The target was Cas2, a CRISPR-associated endoribonuclease from Alphaproteobacteria, and the binder was an antibody Fv.

Target sequence: MAYFVVSYDLQDEKDYPELWEEMDRLKAVKCLLSMYLVELNSTAKDVREHLSSYIDQDDRLMVIEFSKKPSYQKALAGTNNWVNPRFN

Starting design: VH: QVQLQQSGAELVKPGASVKLSCTPSGFTFTKFDVQWVKQRPEQGLEWIGRIIPSNGNIKYDPKFQGKATITADTSSNTAYLQLSSLTSEDTAVYYCASEDATDLDKPGPDYWGQGTTVTVSS VL: DIEMTQSPSSLGVSVGEKVTMSCKSSQNHNKNKNRNKYLAWYQQKPGQSPKLLIYWASKRASGVPDRFTGTGSGTDFTLTISSVKAEDLAVYYCQQYYFGPLTFGAGTKLELK

Folding the sequences together gives this model.
Amino acid sequence: MAYFVVSYDLQDEKDYPELWEEMDRLKAVKCLLSMYLVELNSTAKDVREHLSSYIDQDDRLMVIEFSKKPSYQKALAGTNNWVNPRFN
Amino acid sequence: QVQLQQSGAELVKPGASVKLSCTPSGFTFTKFDVQWVKQRPEQGLEWIGRIIPSNGNIKYDPKFQGKATITADTSSNTAYLQLSSLTSEDTAVYYCASEDATDLDKPGPDYWGQGTTVTVSS
Amino acid sequence: DIEMTQSPSSLGVSVGEKVTMSCKSSQNHNKNKNRNKYLAWYQQKPGQSPKLLIYWASKRASGVPDRFTGTGSGTDFTLTISSVKAEDLAVYYCQQYYFGPLTFGAGTKLELK
């Protein structure tokens, strides 16, 4: 299992319900307005390719694998519940 | 080996409710999704809904809203489908199906229970 | 909701024949090329639970014989059995699992002539 940050730039006037449903299935947590944290048995490349199928060609996507506890301030609800069990 | 064990056949009267169970074995219950599928006699498959036991998220087909209630109990390692206000239209075989949900690349294989027959008669 | 239309509803074949059946999704999936691949095929023999044959439109599930091939893109998908065996008599269902209610087609019944 590995941890990933998923960050994106999406078109404000478009709807992405498929992406949000997929993030729920993957048990990702939205930690900032355009950022998710997720734990998967995968690689950053495969995560990016998978998620690219849920966005349009002009959307931007970055996936970063990480192994150390992230430092954050005023993250969205659920972030502590995702981070704390994984980094105690 | 993954196995899905479903509860036994039900003979019920119109207007009653019934609660069906699906108990997987061979892996951790909270690491897979459970789907429920209806099949009327000599008819096709109808997707009812699914639950993600690890976070409790549920999705229904709109035509089963108010008819079906899907739950899971992680302490008993069991998923449930409750059908309310039964009519003859609810006479069917009900399947649970699942896949291990911990892997990005593998939305299958799809494991199926043996089915539970519900017969609604007066 | 994404609707799935299968054709034909039934098909008579002889052992050894090549069989092709069709599954078409409605227009509400679009705009991303990879979205078209979230399609599965199932085999259901009389008195049995459905069995997964194909996922991601073209990937065979574990233990599925090479004679089963899924193809397609966009809204049009096919399941091909290259040389039918008697054990292949079943109803075949497609399912989209991309988004929303994960809808099934009505099925194609494969029968011996």

The site was mostly helical, with an acidic stretch at Glu18 and Glu21 and a partly nonpolar patch around Leu26, Leu40 and His50. Numbering ran sequentially along each chain. Nothing was measured in the lab: every structure and outcome was computed. Each trial began from the best design so far, and its edits were dropped unless noted as kept.

## Trial 1

Heavy-chain leucine 104 to glutamine with light-chain tyrosine 98 to asparagine: predicted binding deteriorated from the start. Leu104 had rested against target Leu26, Leu40, Asp46 and His50, and Tyr98 against target Glu18 and Tyr54. No reliable pose emerged, perhaps because polar amides could not replace that packing.

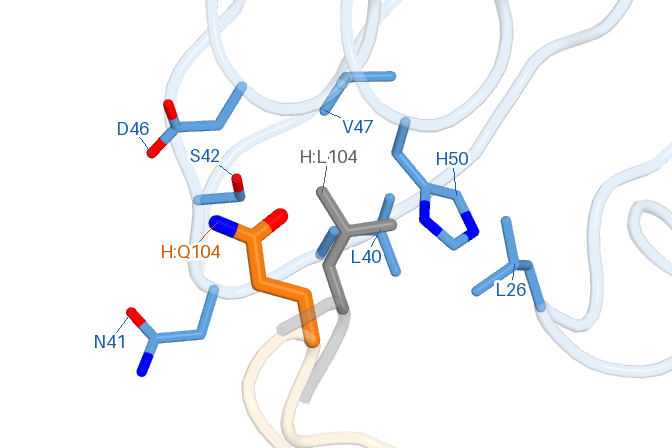
Heavy-chain leucine 104 (gray) to glutamine (orange), overlaid on the earlier pose near target Leu26, Leu40 and His50 (blue). Throughout, dashed lines are the polar contacts of just the one model drawn; only those that persist from model to model count as bonds in the text.

## Trial 2

Heavy-chain leucine 104 to isoleucine with light-chain phenylalanine 99 to leucine was likely a wash. Ile104 lay against target Leu40 and His50, and its backbone hydrogen-bonded to target Arg25. Leu99 still met target Glu18 and Glu21 but lost Pro17. Both positions stayed hydrophobic, which may explain the tolerance.

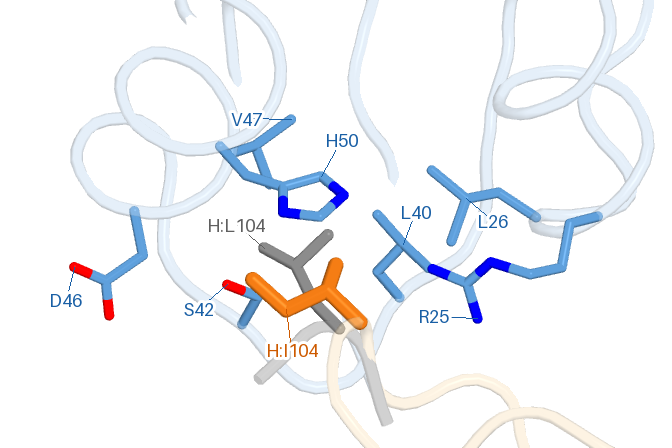
Heavy-chain leucine 104 to isoleucine, with target Arg25, Leu40 and His50.

## Trial 3

I read heavy-chain leucine 104 to threonine with light-chain phenylalanine 99 to asparagine as a loss for predicted binding. The antibody could not be placed confidently. Smaller, polar residues at the positions just tested probably offered too little nonpolar surface.

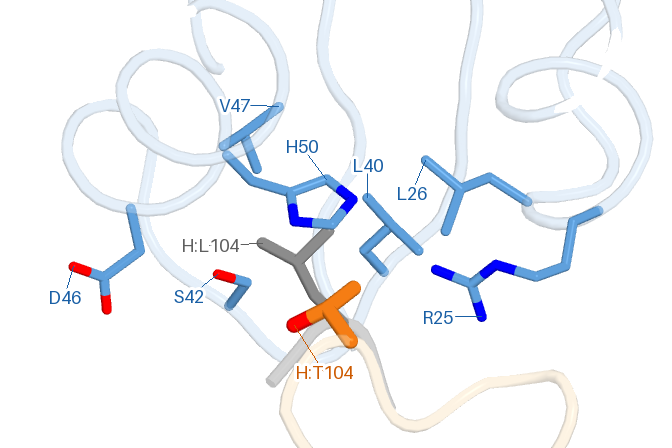
Heavy-chain leucine 104 to threonine, overlaid on the earlier pose near target Leu26, Leu40 and His50.

## Trial 4

Binding was modelled for heavy-chain aspartate 33 to glutamine with light-chain tyrosine 38 to valine, and the pair hurt it. Asp33 had lacked a steady partner, and Tyr38 had only grazed target His50 and Tyr54. Such faint contacts did not explain why the pose became uncertain.

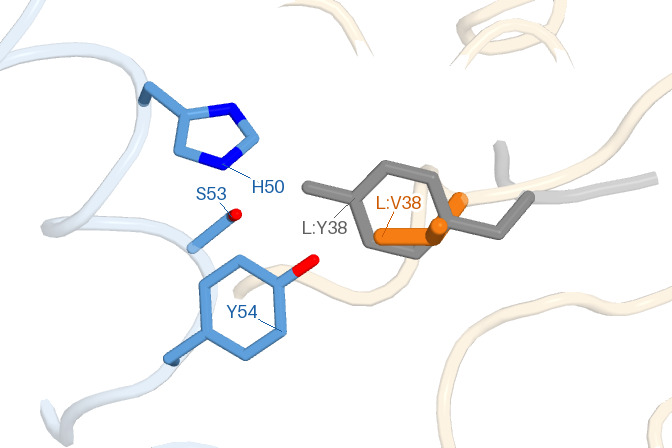
Light-chain tyrosine 38 to valine, with target His50, Ser53 and Tyr54.

## Trial 5

With heavy-chain leucine 104 to asparagine and light-chain asparagine 32 to serine, computed affinity declined. Asn32 had hydrogen-bonded to the backbone of target Ser53, and the variant had no dependable pose. Another polar replacement for Leu104 was a plausible cause, though not an isolated one.

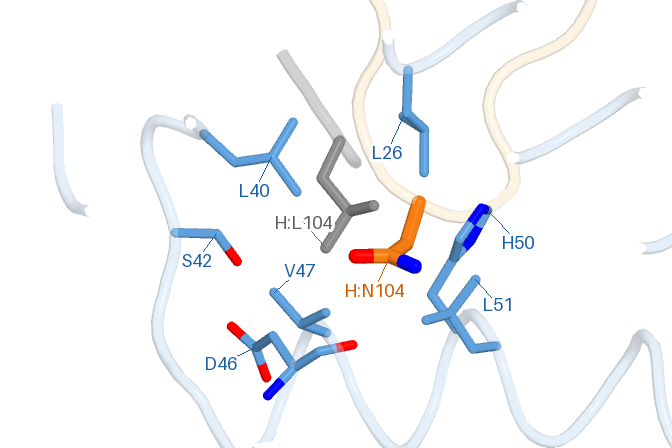
Heavy-chain leucine 104 to asparagine, overlaid on the earlier pose near target Leu26, Leu40 and Val47.

## Trial 6

On this prediction, light-chain tyrosine 38 to proline with glycine 100 to glutamine made binding weaker. The Gly100 backbone had hydrogen-bonded to target Glu21. No clear pose remained, possibly because adding proline and removing glycine both restricted loop shape.

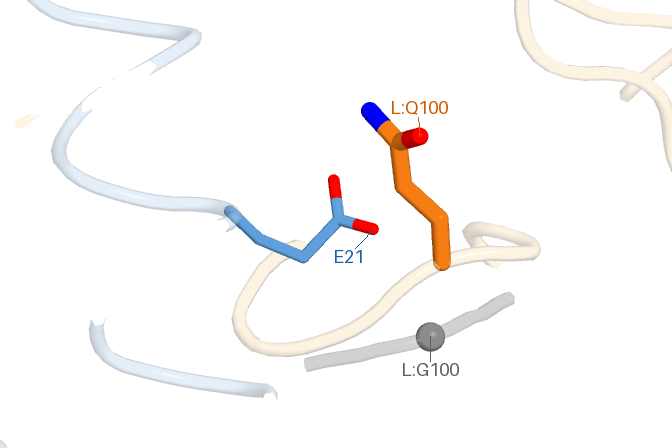
Light-chain glycine 100 to glutamine, with target Glu21.

## Trial 7

Heavy-chain leucine 104 to isoleucine with light-chain asparagine 34 to arginine: predicted binding improved, and both edits were kept. Ile104 repeated its contacts from trial 2. Where Asn34 had brushed target Ser53, the longer Arg34 packed against and hydrogen-bonded to target His50. Heavy-chain Lys31 and Glu99 also gained salt bridges to target Glu39 and Lys27, respectively. Arginine's reach may have helped, but neither edit was tested alone.

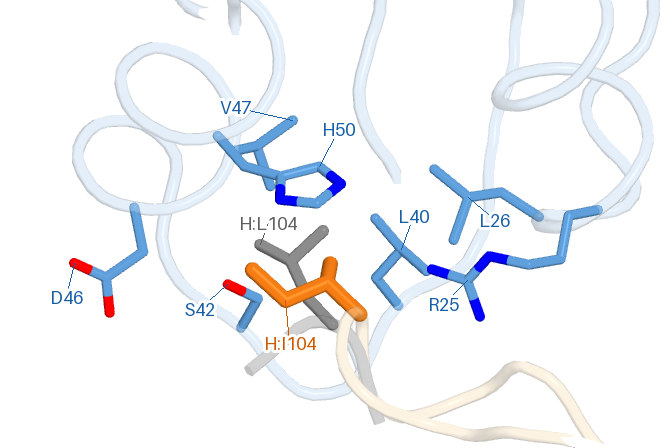
Heavy-chain leucine 104 to isoleucine, with target Arg25, Leu40 and His50.

## Trial 8

Light-chain asparagine 32 to threonine with tyrosine 98 to threonine was likely a setback. Asn32 had bonded to the target Ser53 backbone, and Tyr98 had leaned on target Glu18. The new pose was unreliable; threonine may have been too short to replace the ring.

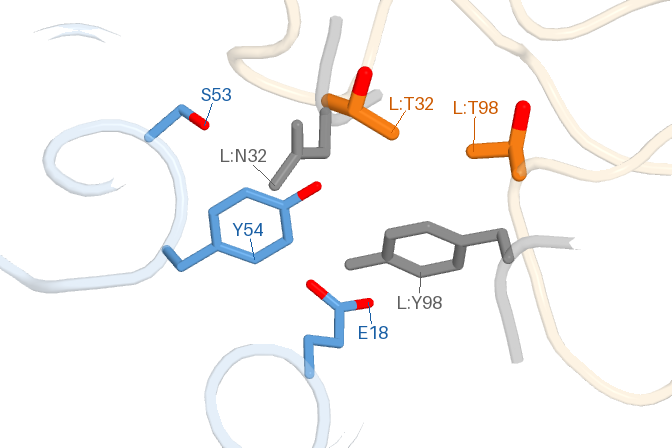
Light-chain asparagine 32 and tyrosine 98, each changed to threonine, with target Glu18, Ser53 and Tyr54.

## Trial 9

I took heavy-chain threonine 30 to tyrosine with lysine 31 to arginine as a gain for predicted binding, and both were kept. Thr30 had skimmed target Asn81 and Pro85, whereas the larger Tyr30 lay against Pro85 and Arg86. Arg31 preserved the salt bridge to target Glu39, added a backbone hydrogen bond to target Lys27, and shed lysine's presumably repulsive approach to target Arg86.

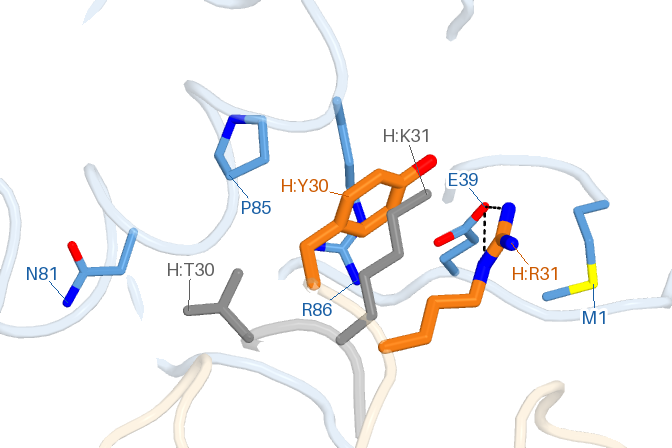
Heavy-chain threonine 30 to tyrosine and lysine 31 to arginine, with target Glu39, Pro85 and Arg86.

## Trial 10

Binding was modelled for heavy-chain phenylalanine 32 to tyrosine and isoleucine 52 to leucine, plus light-chain asparagine 32 to serine, which together helped it. All were kept. Tyr32 newly grazed target Lys27, and Leu52 maintained the packing there. Ser32 gave up hydrogen bonds to target Ser53 and Tyr54. These changes hardly explained the gain, which may have arisen elsewhere: heavy-chain Arg50 formed a salt bridge with target Asp24, and heavy-chain Ile104 reached target Val47.

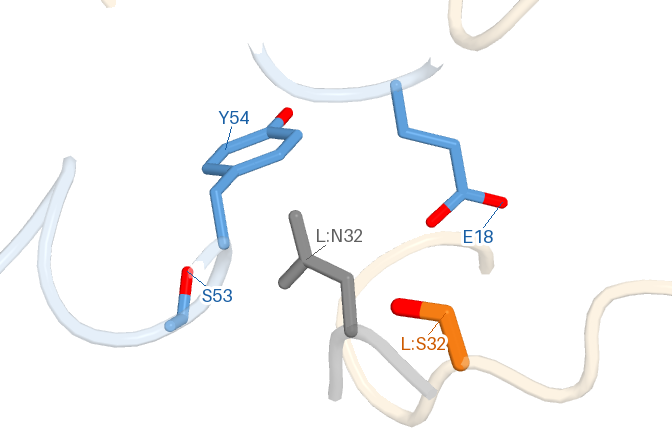
Light-chain asparagine 32 to serine, with target Glu18, Ser53 and Tyr54.

## Trial 11

With heavy-chain arginine 50 to lysine and light-chain tyrosine 98 to aspartate, computed affinity fell sharply. Arg50 had paired with target Asp24, and Tyr98 had hydrogen-bonded to target Glu18. No trustworthy pose emerged. Aspartate may have repelled Glu18, while lysine lacked arginine's broad hydrogen-bonding group.

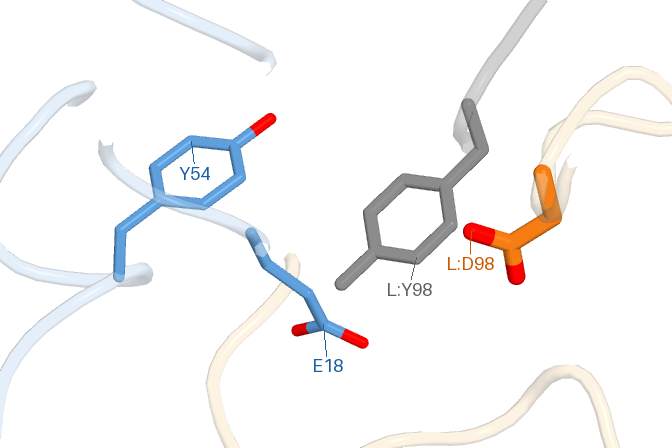
Light-chain tyrosine 98 to aspartate, with target Glu18 and Tyr54.

## Trial 12

As predicted here, heavy-chain arginine 31 to isoleucine with light-chain tryptophan 56 to glutamate made binding much weaker. Ile31 only brushed the target and could not replace arginine's salt bridge to target Glu39. Glu56 lost tryptophan's faint contact with target His50. The missing charge pair seemed the likelier cause.

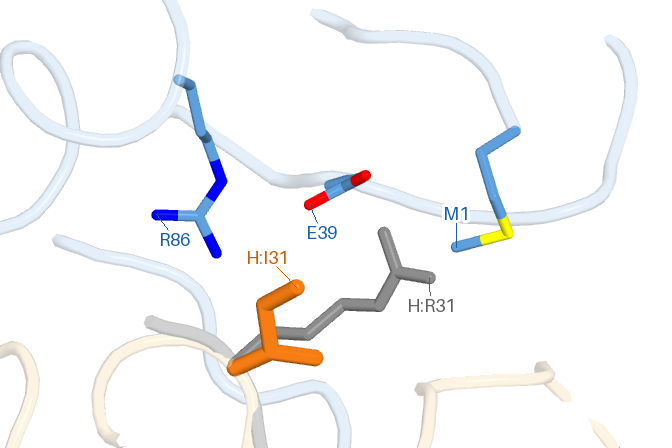
Heavy-chain arginine 31 to isoleucine, with target Met1, Glu39 and Arg86.

## Trial 13

Heavy-chain leucine 52 to glutamate with lysine 106 to tyrosine: predicted binding deteriorated greatly. Leu52 had packed against target Lys27, and the Lys106 backbone had bonded to target Arg25. The pose became uncertain. Despite its charge, Lys27 may have preferred a nonpolar neighbor along its hydrocarbon stem.

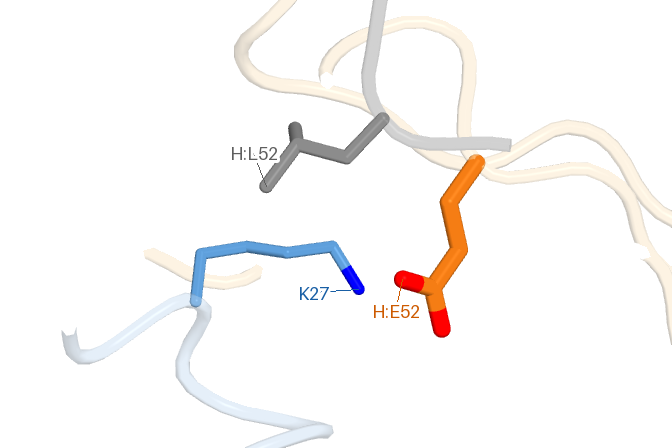
Heavy-chain leucine 52 to glutamate, with target Lys27.

## Trial 14

Heavy-chain leucine 52 to isoleucine with serine 54 to lysine was likely an improvement, and both were kept. The restored Ile52 still lay against target Lys27. Ser54 had scarcely reached target Asn81, but Lys54 bonded to it through the backbone and packed against it and target Pro85. Lysine's length seemed more useful than its charge.

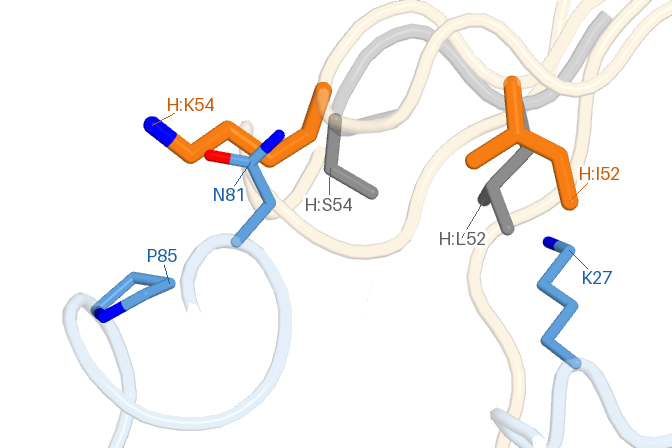
Heavy-chain leucine 52 to isoleucine and serine 54 to lysine, with target Lys27, Asn81 and Pro85.

## Trial 15

I saw heavy-chain aspartate 103 to serine with isoleucine 104 to glutamine as a large loss for predicted binding. Asp103 had hydrogen-bonded to target Asn41, and Ile104 had nestled against target Leu40, Val47 and His50. No convincing pose remained, again suggesting that this patch disfavored polar side chains.

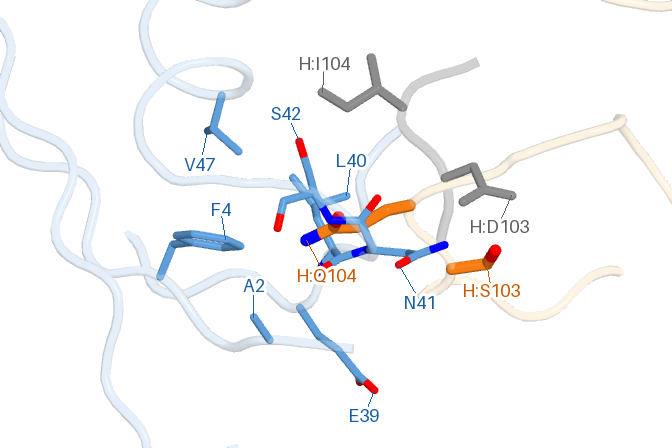
Heavy-chain aspartate 103 to serine and isoleucine 104 to glutamine, overlaid on the earlier pose near target Leu40, Asn41 and Val47.

## Trial 16

Binding was modelled for heavy-chain tyrosine 30 to threonine with light-chain tyrosine 98 to asparagine, and the pair hurt it badly. Thr30 traded packing against target Pro85 and Arg86 for a hydrogen bond to target Glu39. Asn98 lost hold of target Glu18. The new bond apparently could not compensate for the missing rings.

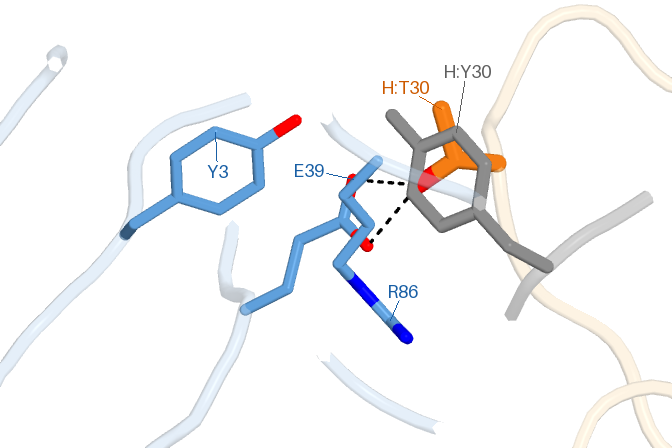
Heavy-chain tyrosine 30 to threonine, with the old binder overlaid on the new pose near target Tyr3, Glu39 and Arg86.

## Trial 17

With heavy-chain tyrosine 32 to histidine and isoleucine 104 to leucine, computed affinity dropped steeply. Tyr32 had only grazed target Lys27, while Ile104 had packed against target Leu40, Val47 and His50. The variant could not be placed reliably. Since leucine had served in the starting design, the contacts left the size of this drop unexplained.

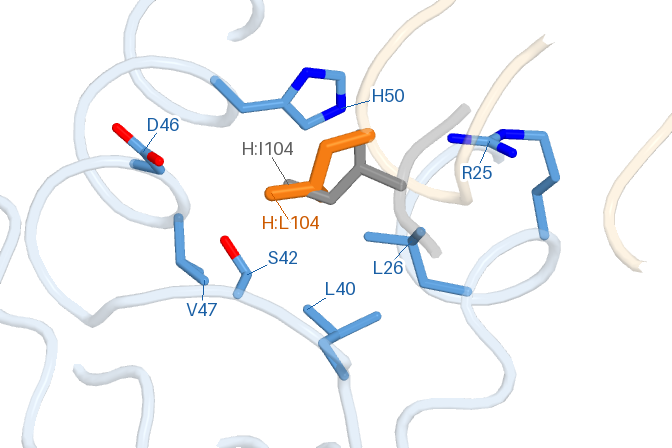
Heavy-chain isoleucine 104 to leucine, with target Leu40, Val47 and His50.

## The resulting design

The best design came from trial 14 and was predicted to bind far better than the start. Its new residues were heavy-chain Tyr30, Arg31, Tyr32, Lys54 and Ile104, and light-chain Ser32 and Arg34.

Final sequence: VH: QVQLQQSGAELVKPGASVKLSCTPSGFTFYRYDVQWVKQRPEQGLEWIGRIIPKNGNIKYDPKFQGKATITADTSSNTAYLQLSSLTSEDTAVYYCASEDATDIDKPGPDYWGQGTTVTVSS VL: DIEMTQSPSSLGVSVGEKVTMSCKSSQNHNKSKRRNKYLAWYQQKPGQSPKLLIYWASKRASGVPDRFTGTGSGTDFTLTISSVKAEDLAVYYCQQYYFGPLTFGAGTKLELK

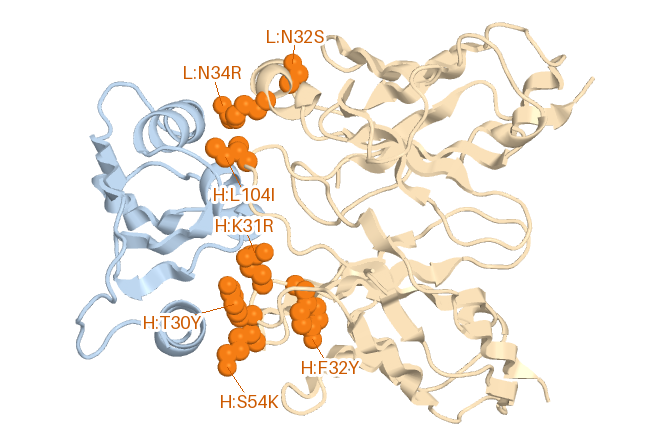
The final complex, with the target pale blue, the binder pale orange, and side chains differing from the start as orange spheres.

Because edits always came in groups, single-position preferences remained inferences. The predictions favored a hydrophobic residue, preferably isoleucine, at heavy-chain 104 against target Leu40, Val47 and His50. Around it, they favored positive heavy-chain residues facing target acids: Arg31 with Glu39, Arg50 with Asp24, and Lys59 with Glu21. Target Lys27 suited a nonpolar residue at heavy-chain 52, with heavy-chain Glu99 meeting its charge.

Large side chains were favored at the edges, with heavy-chain Tyr30 and Lys54 near target Pro85, light-chain Arg34 by target Ser53 and Tyr54, and light-chain Tyr98 and a hydrophobic residue 99 by target Glu18. The predictions argued against polar residues at heavy-chain 104, an acid at heavy-chain 52, losing the charge at heavy-chain 31, and replacing light-chain Tyr38 or Tyr98 with smaller residues.